The target is a thyroglobulin type-1 domain-containing protein from Percomorphaceae.

Target sequence: LNTVSVLLTTSTCFHTRPKTPCEHHKERAQATGSQGYPVAGAYVPQCDADGLYIPLQCHTSTGYCWCVNKDGQERAGTRTPPGSQPKDCVKPGETVGFR

Starting nanobody, numbered sequentially along the chain: QVQLVESGGGLVQPGGSLRLSCAASGSTFSESLMGWYRQAPGKQRELVAHIDPGGIPDYADSVKGRFTISRDNAKNTVYLQMNSLKPEDTAVYYCNEQTFTYNGGRGGTLTVRWSWGQGTQVTVSS

Backbone model:
């Protein structure tokens, strides 16, 4: 009886974390439809298991991709159109360019 | 391994119509961004149209109102209906598939890959 209640309280305290900015952004993108469904073609952020923005982000409906910092802000000069090679967002010191 | 095979090109008079087809194999077609690009002699390859997995199309300004892109996910095929053709539409037309592979684990990644077909020639001349 009380053992079950204690376990649930303990699990809640230890195993839940606040949603991250990326996870909130993803929820907002998925909830923009009139019925709470994603709008077709909307950008949905890609977050990792820790809730961090994956360094490379893409809008899969248009094929545009770009690099982001930890706050989800686009790094200038990194946006690529569809059909182009996206930048390598995780290699420090690498010159973004052709090839 | 993804293979894209275009068909439907040819010689047509100005004002005529053609329908291009692109059959995909070895891909996750229903989850891919599909597109048509073209390259005229001496020019860079340019986007003509693309269509997302949900069927939302987008067009280059030069073809809006004349071309229609569509997809049939059951047949893994994308189409380009080309109406009111003009001599400036003369080019090799290429099918493109762009895929996005999401790995959401710790240190997760997004990998973008694209595949090109061999091209099909469209010639608009009197």

Every structure described here, and every gain, loss or tie in binding, is computed rather than measured.

## Mutant 1

D52N + Q98R + R106S + W114I leaves predicted affinity about level with the starting nanobody, which remains the baseline. In CDR2, N52 keeps the hydrogen bond to target S61. In CDR3, Q98 hydrogen-bonds to the backbone of target G63 and G83, whereas the longer R98 bonds to that of G63, P82 and S84. S106 replaces a salt bridge to target D50 with a hydrogen bond, and I114 retains only S84 from the target's S84–P86 stretch. The nanobody's framework Y37 gains contact with target G83, so gains and losses may cancel.

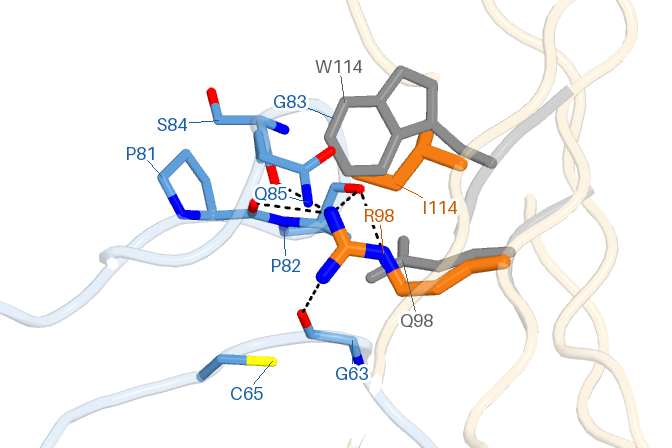
Q98R and W114I near target G63 and P82–Q85, with old side chains in gray, new ones in orange and target residues in blue. Dashes in these pictures mark polar contacts in a single prediction; the discussion ignores those that don't recur across predictions.

## Mutant 2

G54Y ranks about the same as the baseline and is not kept. Neither glycine nor tyrosine at this CDR2 position makes lasting contact with the target, so the added ring apparently has nothing to engage.

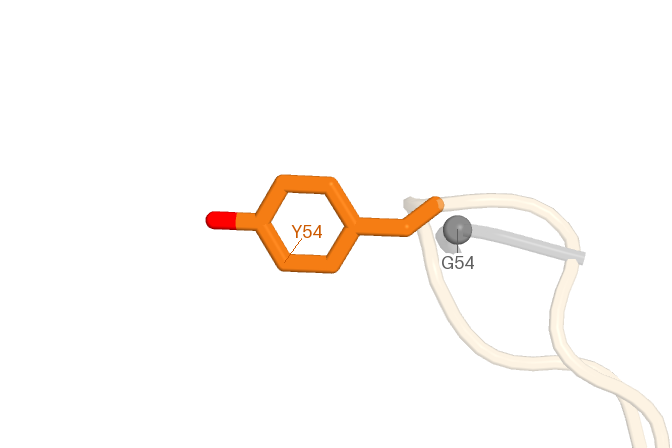
G54Y, with no target residue close enough to be drawn.

## Mutant 3

F100S + G108H is predicted to bind far worse. In the baseline's CDR3, F100 rests against target C58 and T60, while G108 grazes target D48, I54 and P55. The mutant cannot be placed reliably on the target. Losing the ring, crowding the glycine's position, or both could be responsible.

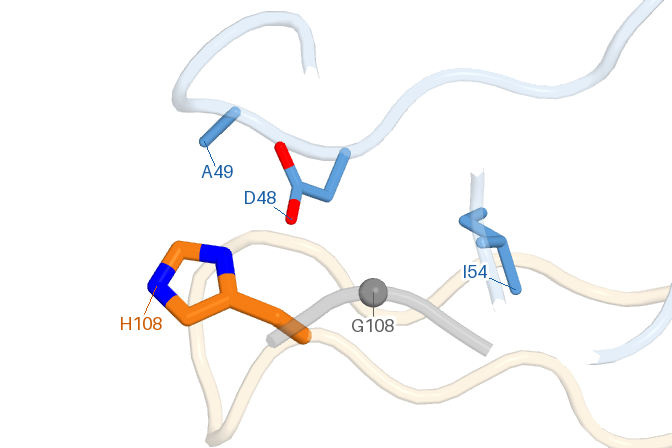
G108H beside target D48, A49 and I54.

## Mutant 4

With F100Q alone, predicted affinity is lower. Glutamine only brushes target C58 and T60, and a new contact between nanobody W114 and target G83 does not compensate. This patch seems to suit a broad nonpolar ring better than a flexible polar side chain.

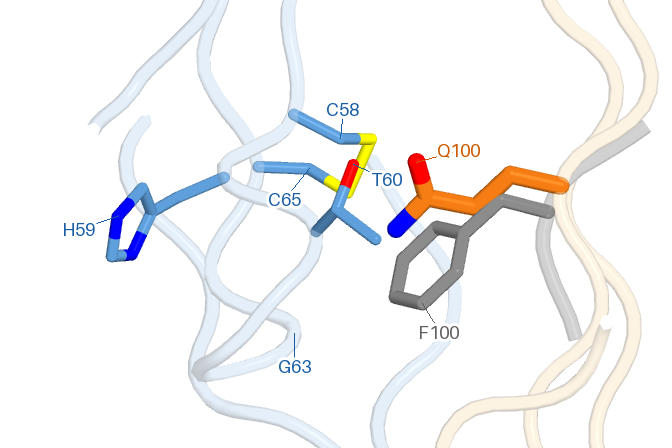
F100Q beside target C58, T60, G63 and C65.

## Mutant 5

L110I is expected neither to help nor to hurt, so leucine stays. L110, in CDR3, lies along the target's L56–C58 strand, while isoleucine meets target Q46 and I54 instead. One hydrophobic fit appears to be exchanged for another of similar value.

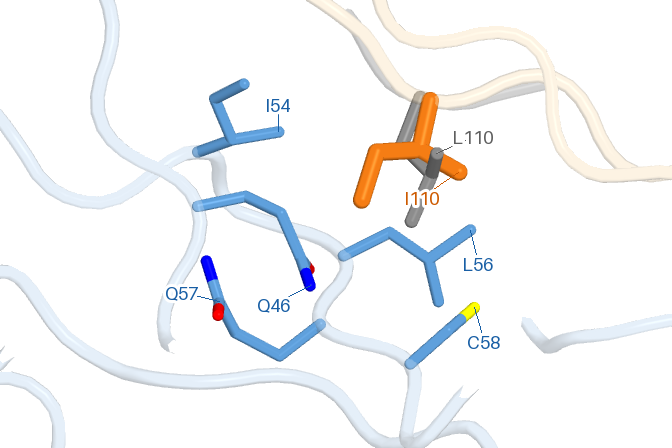
L110I among target Q46, I54 and L56–C58.

## Mutant 6

I56L + G105S + G107P + G108N is predicted to diminish binding. The baseline's I56, in CDR2, sits against target A40, and all three CDR3 glycines skim target D48 or its neighbors. No dependable pose emerges for the mutant. Glycine permits backbone turns that other residues disfavor, so the loop may lose its shape, though no single mutation can be blamed.

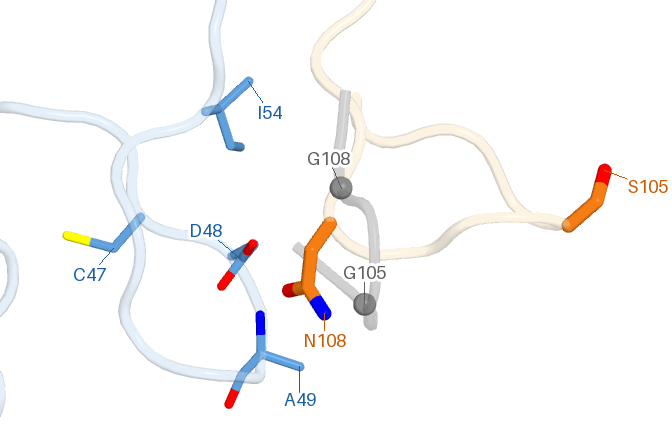
G108N and G105S near target C47, D48, A49 and I54.

## Mutant 7

L33Y + Q98E ranks far lower, and its position on the target is uncertain. In the baseline, L33 of CDR1 contacts target T62, and Q98 bonds to the backbone of target G63 and G83. Tyrosine may be too bulky, and glutamate, unlike glutamine, cannot donate hydrogen bonds to backbone carbonyls. The two effects cannot be separated.

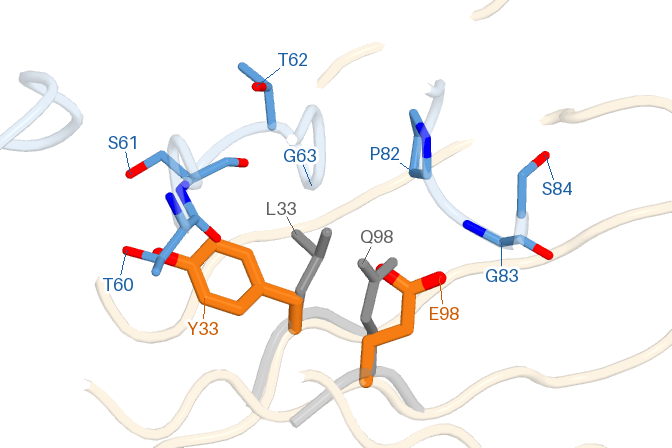
L33Y and Q98E, laid onto the baseline's pose, near target T60–G63 and P82–S84.

## Mutant 8

G104V + G108F is expected to hurt. The baseline's G104 forms a backbone-to-backbone hydrogen bond with target A49, and G108 passes close to target D48, I54 and P55. The mutant yields no trustworthy complex, perhaps because large hydrophobic groups crowd a loop that runs close to the target.

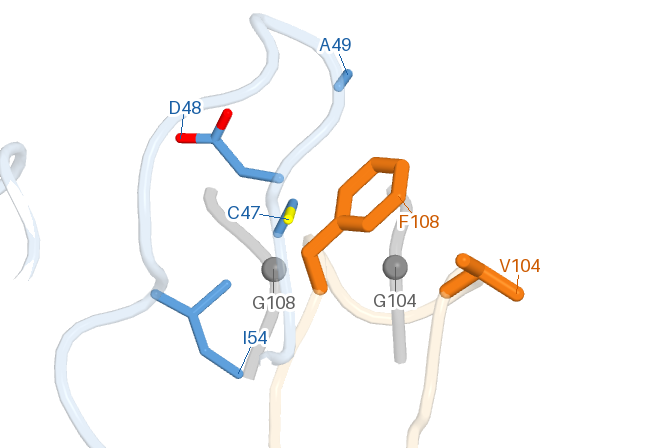
G108F and G104V near target C47, D48, A49 and I54.

## Mutant 9

Y102V is predicted to boost binding and becomes the new baseline. At this CDR3 position, valine keeps tyrosine's contacts with target Q46 and I54 but gives up its hydrogen bond to the backbone of target C47. The bond between nanobody G104 and target A49 also disappears. These contacts do not explain the gain, although a compact side chain might let the loop settle more comfortably.

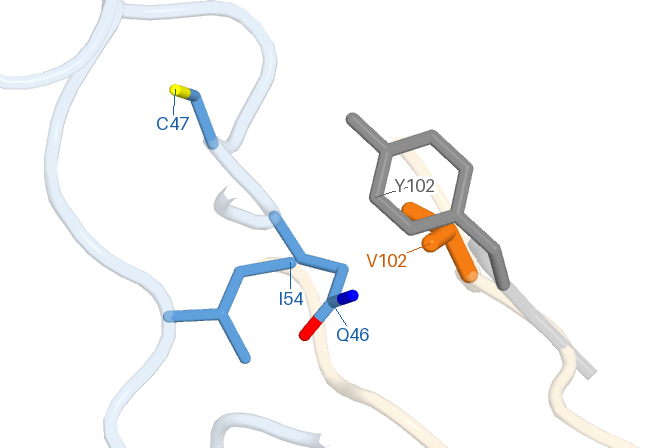
Y102V beside target Q46, C47 and I54.

## Mutant 10

G104S makes no appreciable difference to predicted affinity, and the baseline stands. G104 now has no persistent target contact, and serine only just reaches target A49. Nanobody R106 meanwhile loses its packing against target D50. A small polar residue seems tolerable at 104.

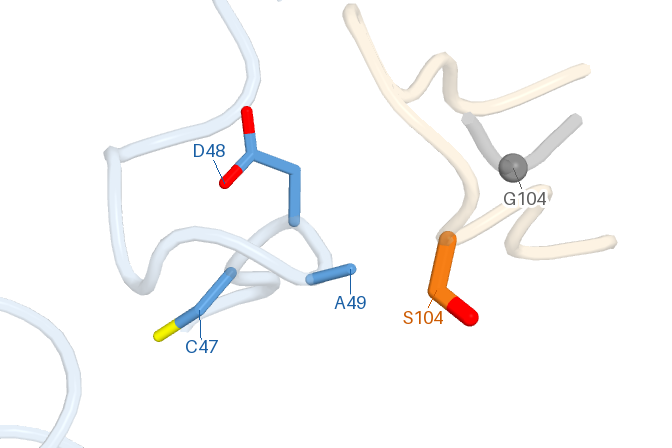
G104S near target C47, D48 and A49.

## Mutant 11

For L33W + R106N + G108D + W114Q, predicted affinity is much lower. In the current baseline, L33 meets target S61 and T62, R106 pairs with target D50, and W114 covers target Q85 and P86. The mutant has no reliable pose. Bulk at 33 and an acid at 108, next to target D48, are plausible liabilities, but neither is tested alone.

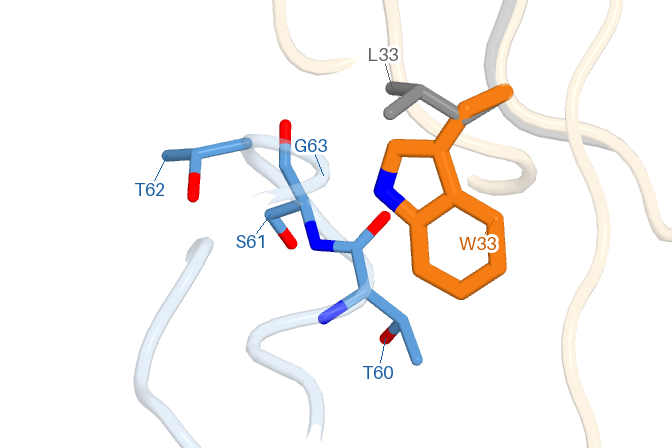
L33W, laid onto the baseline's pose, near target T60–G63.

## Mutant 12

G104S + R106S is predicted to bind about as well as the baseline and is not adopted. Neither serine holds a consistent target contact, so the salt bridge from R106 to target D50 goes unreplaced. It evidently contributes little, as is common for ion pairs that compete with water.

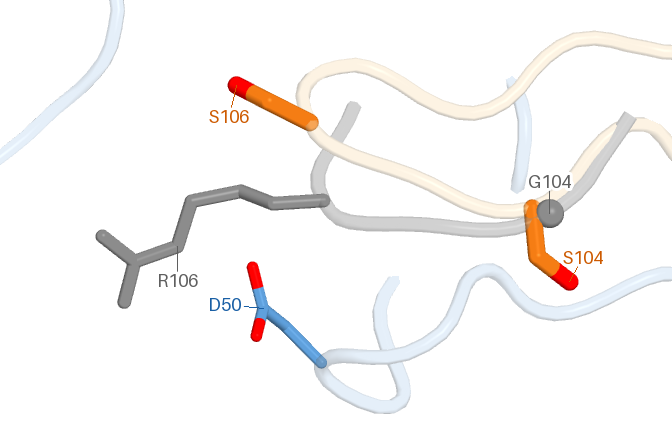
R106S and G104S, with target D50.

## Mutant 13

F100Q + R106E is expected to hurt badly, and no convincing pose is found. It removes the ring from target C58 and T60 and puts an acid where arginine paired with target D50. F100Q alone cost less on the earlier baseline, so charge repulsion may add to the damage.

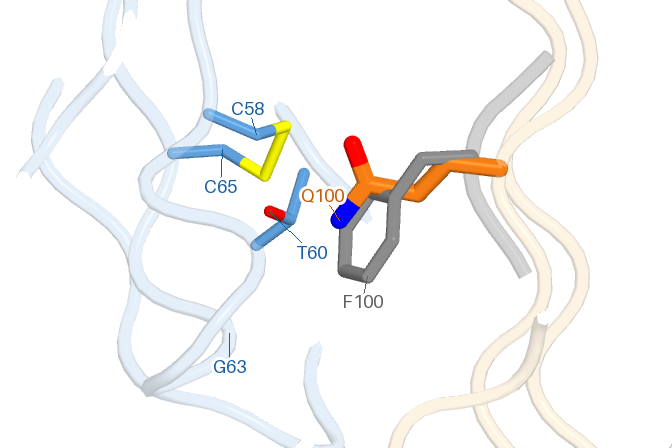
F100Q, laid onto the baseline's pose, near target C58, T60, G63 and C65.

## Mutant 14

I56H + Q98E + R106W + G107L ranks far below the baseline. It alters the nanobody's contacts with target A40, P82, D50 and D48, respectively, and the resulting arrangement is uncertain. Q98E again appears in a steep drop, but placing large hydrophobic residues by the target's aspartates could matter just as much.

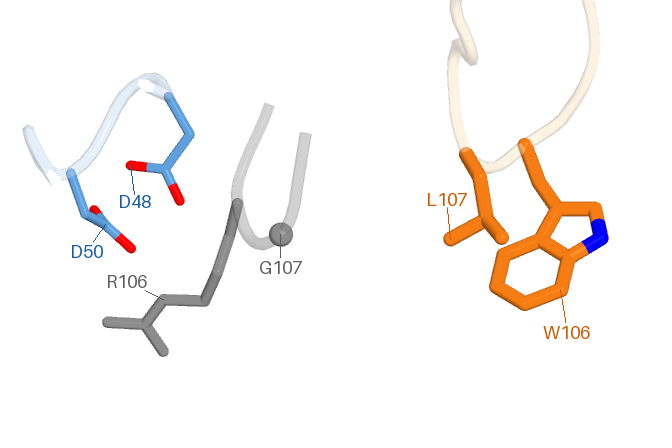
R106W and G107L, laid onto the baseline's pose, near target D48 and D50.

## Mutant 15

P57I + Q98T + G104S + R106S is predicted to bind better, and all four mutations enter the baseline. S106 hydrogen-bonds to target D50 in place of the salt bridge. T98 gives up glutamine's contact with target P82, while nanobody positions 57 and 104 make no stable target contact before or after. The two serines were neutral by themselves, which points to P57I, Q98T or the combination. The contacts offer no clear reason, and an effect on loop shape is only a possibility.

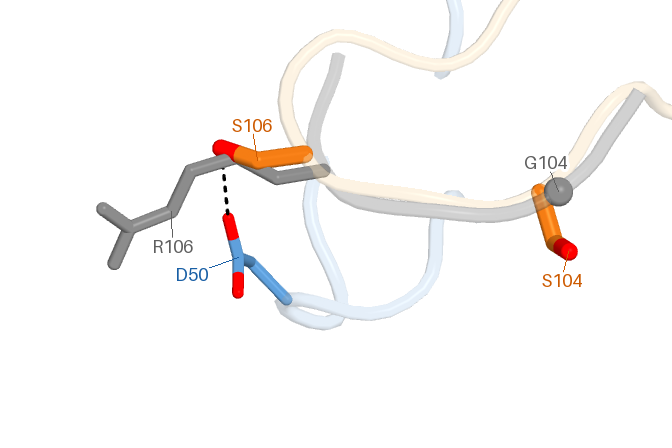
R106S and G104S, with target D50.

## Mutant 16

H50T + W114I ranks higher and is carried forward. In CDR2, T50 no longer reaches target T62 as histidine did. I114 contacts only target S84, where tryptophan spanned S84–P86, and nanobody L33 loses touch with target S61. Lost contacts cannot account for an improvement, though smaller side chains might ease the overall fit. W114I was also part of the neutral first mutant, so neither mutation can be credited individually.

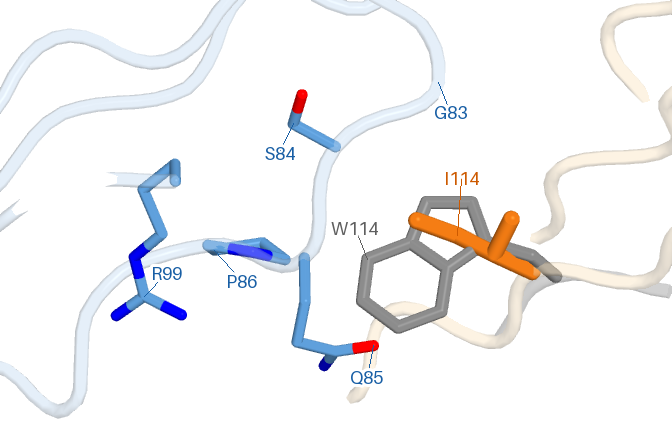
W114I near target G83, S84, Q85 and P86.

## Mutant 17

I56L + F100L + S106Q + G108Q is predicted to diminish binding sharply and is set aside. L56 makes only glancing contact with target A40, G41 and S61, where isoleucine sat firmly on A40. L100 still meets target C58 and T60, but Q106 loses the hydrogen bond to target D50. Q108 adds contact with target D48 and A49, including a bond to the A49 backbone, and nanobody V102 gains target I54. These additions do not rescue the mutant, and the cause of the drop remains unresolved.

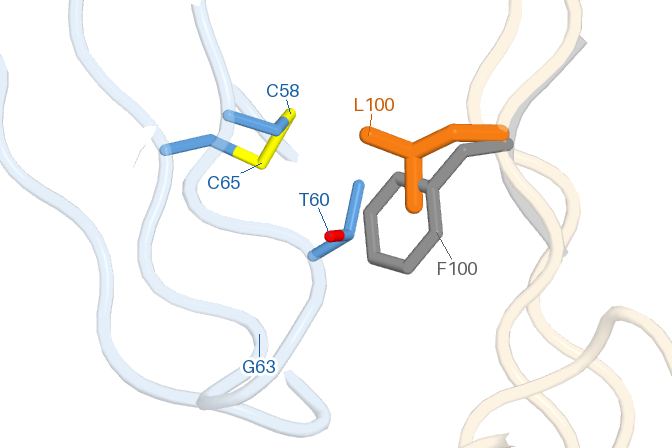
F100L beside target C58, T60, G63 and C65.

## The final design

Mutant 16 is the best overall, carrying H50T + P57I + Q98T + Y102V + G104S + R106S + W114I. It ranks far higher than the starting nanobody, and its interface is predicted with confidence.

Final sequence: QVQLVESGGGLVQPGGSLRLSCAASGSTFSESLMGWYRQAPGKQRELVATIDPGGIIDYADSVKGRFTISRDNAKNTVYLQMNSLKPEDTAVYYCNETTFTVNSGSGGTLTVRISWGQGTQVTVSS

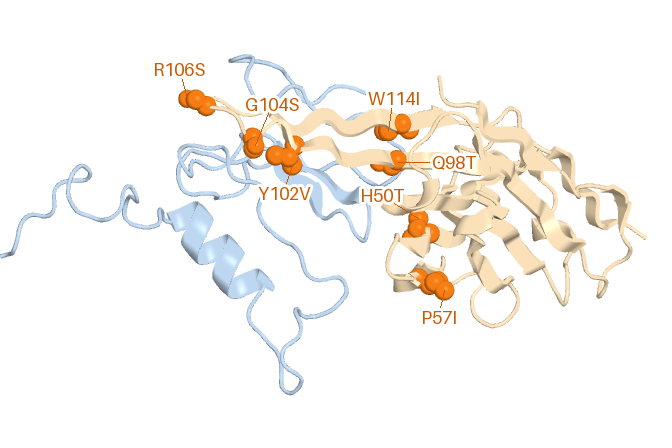
The final complex, with the target in pale blue, the nanobody in pale orange and side chains that differ from the start as orange spheres.

## What the predictions favor

The predictions favor a hydrophobic CDR3 surface against the target's Q46 and L56–T60 region. The nanobody's F100 covers target C58 and T60, and its ring is preferred to glutamine. Position 102 does better with valine than tyrosine beside target Q46, and 110 accepts leucine or isoleucine.

Along the target's D48–D50 loop, small residues suffice. In the final model, the backbones of nanobody S104 and G107 bond to target A49 and D48, and S106 bonds to target D50 without needing a positive charge.

Elsewhere, nanobody L33 meets target T62, D52 hydrogen-bonds to target S61, and I56 rests on target A40. The target's P82–P86 loop is held by the nanobody's Y37, which bonds to its backbone, and by the nonpolar V112, I114 and W116. The favored design also has threonines at 50 and 98 and isoleucine at 57, none in steady contact with the target.

The clearest change to avoid is a polar replacement for F100. Replacing G107, G108 or I56, putting an aromatic residue at 33, and introducing acids at 98 or 106 also look risky, although each appeared only alongside other mutations. More contacts do not by themselves raise predicted affinity here, since every improving mutant gave some up.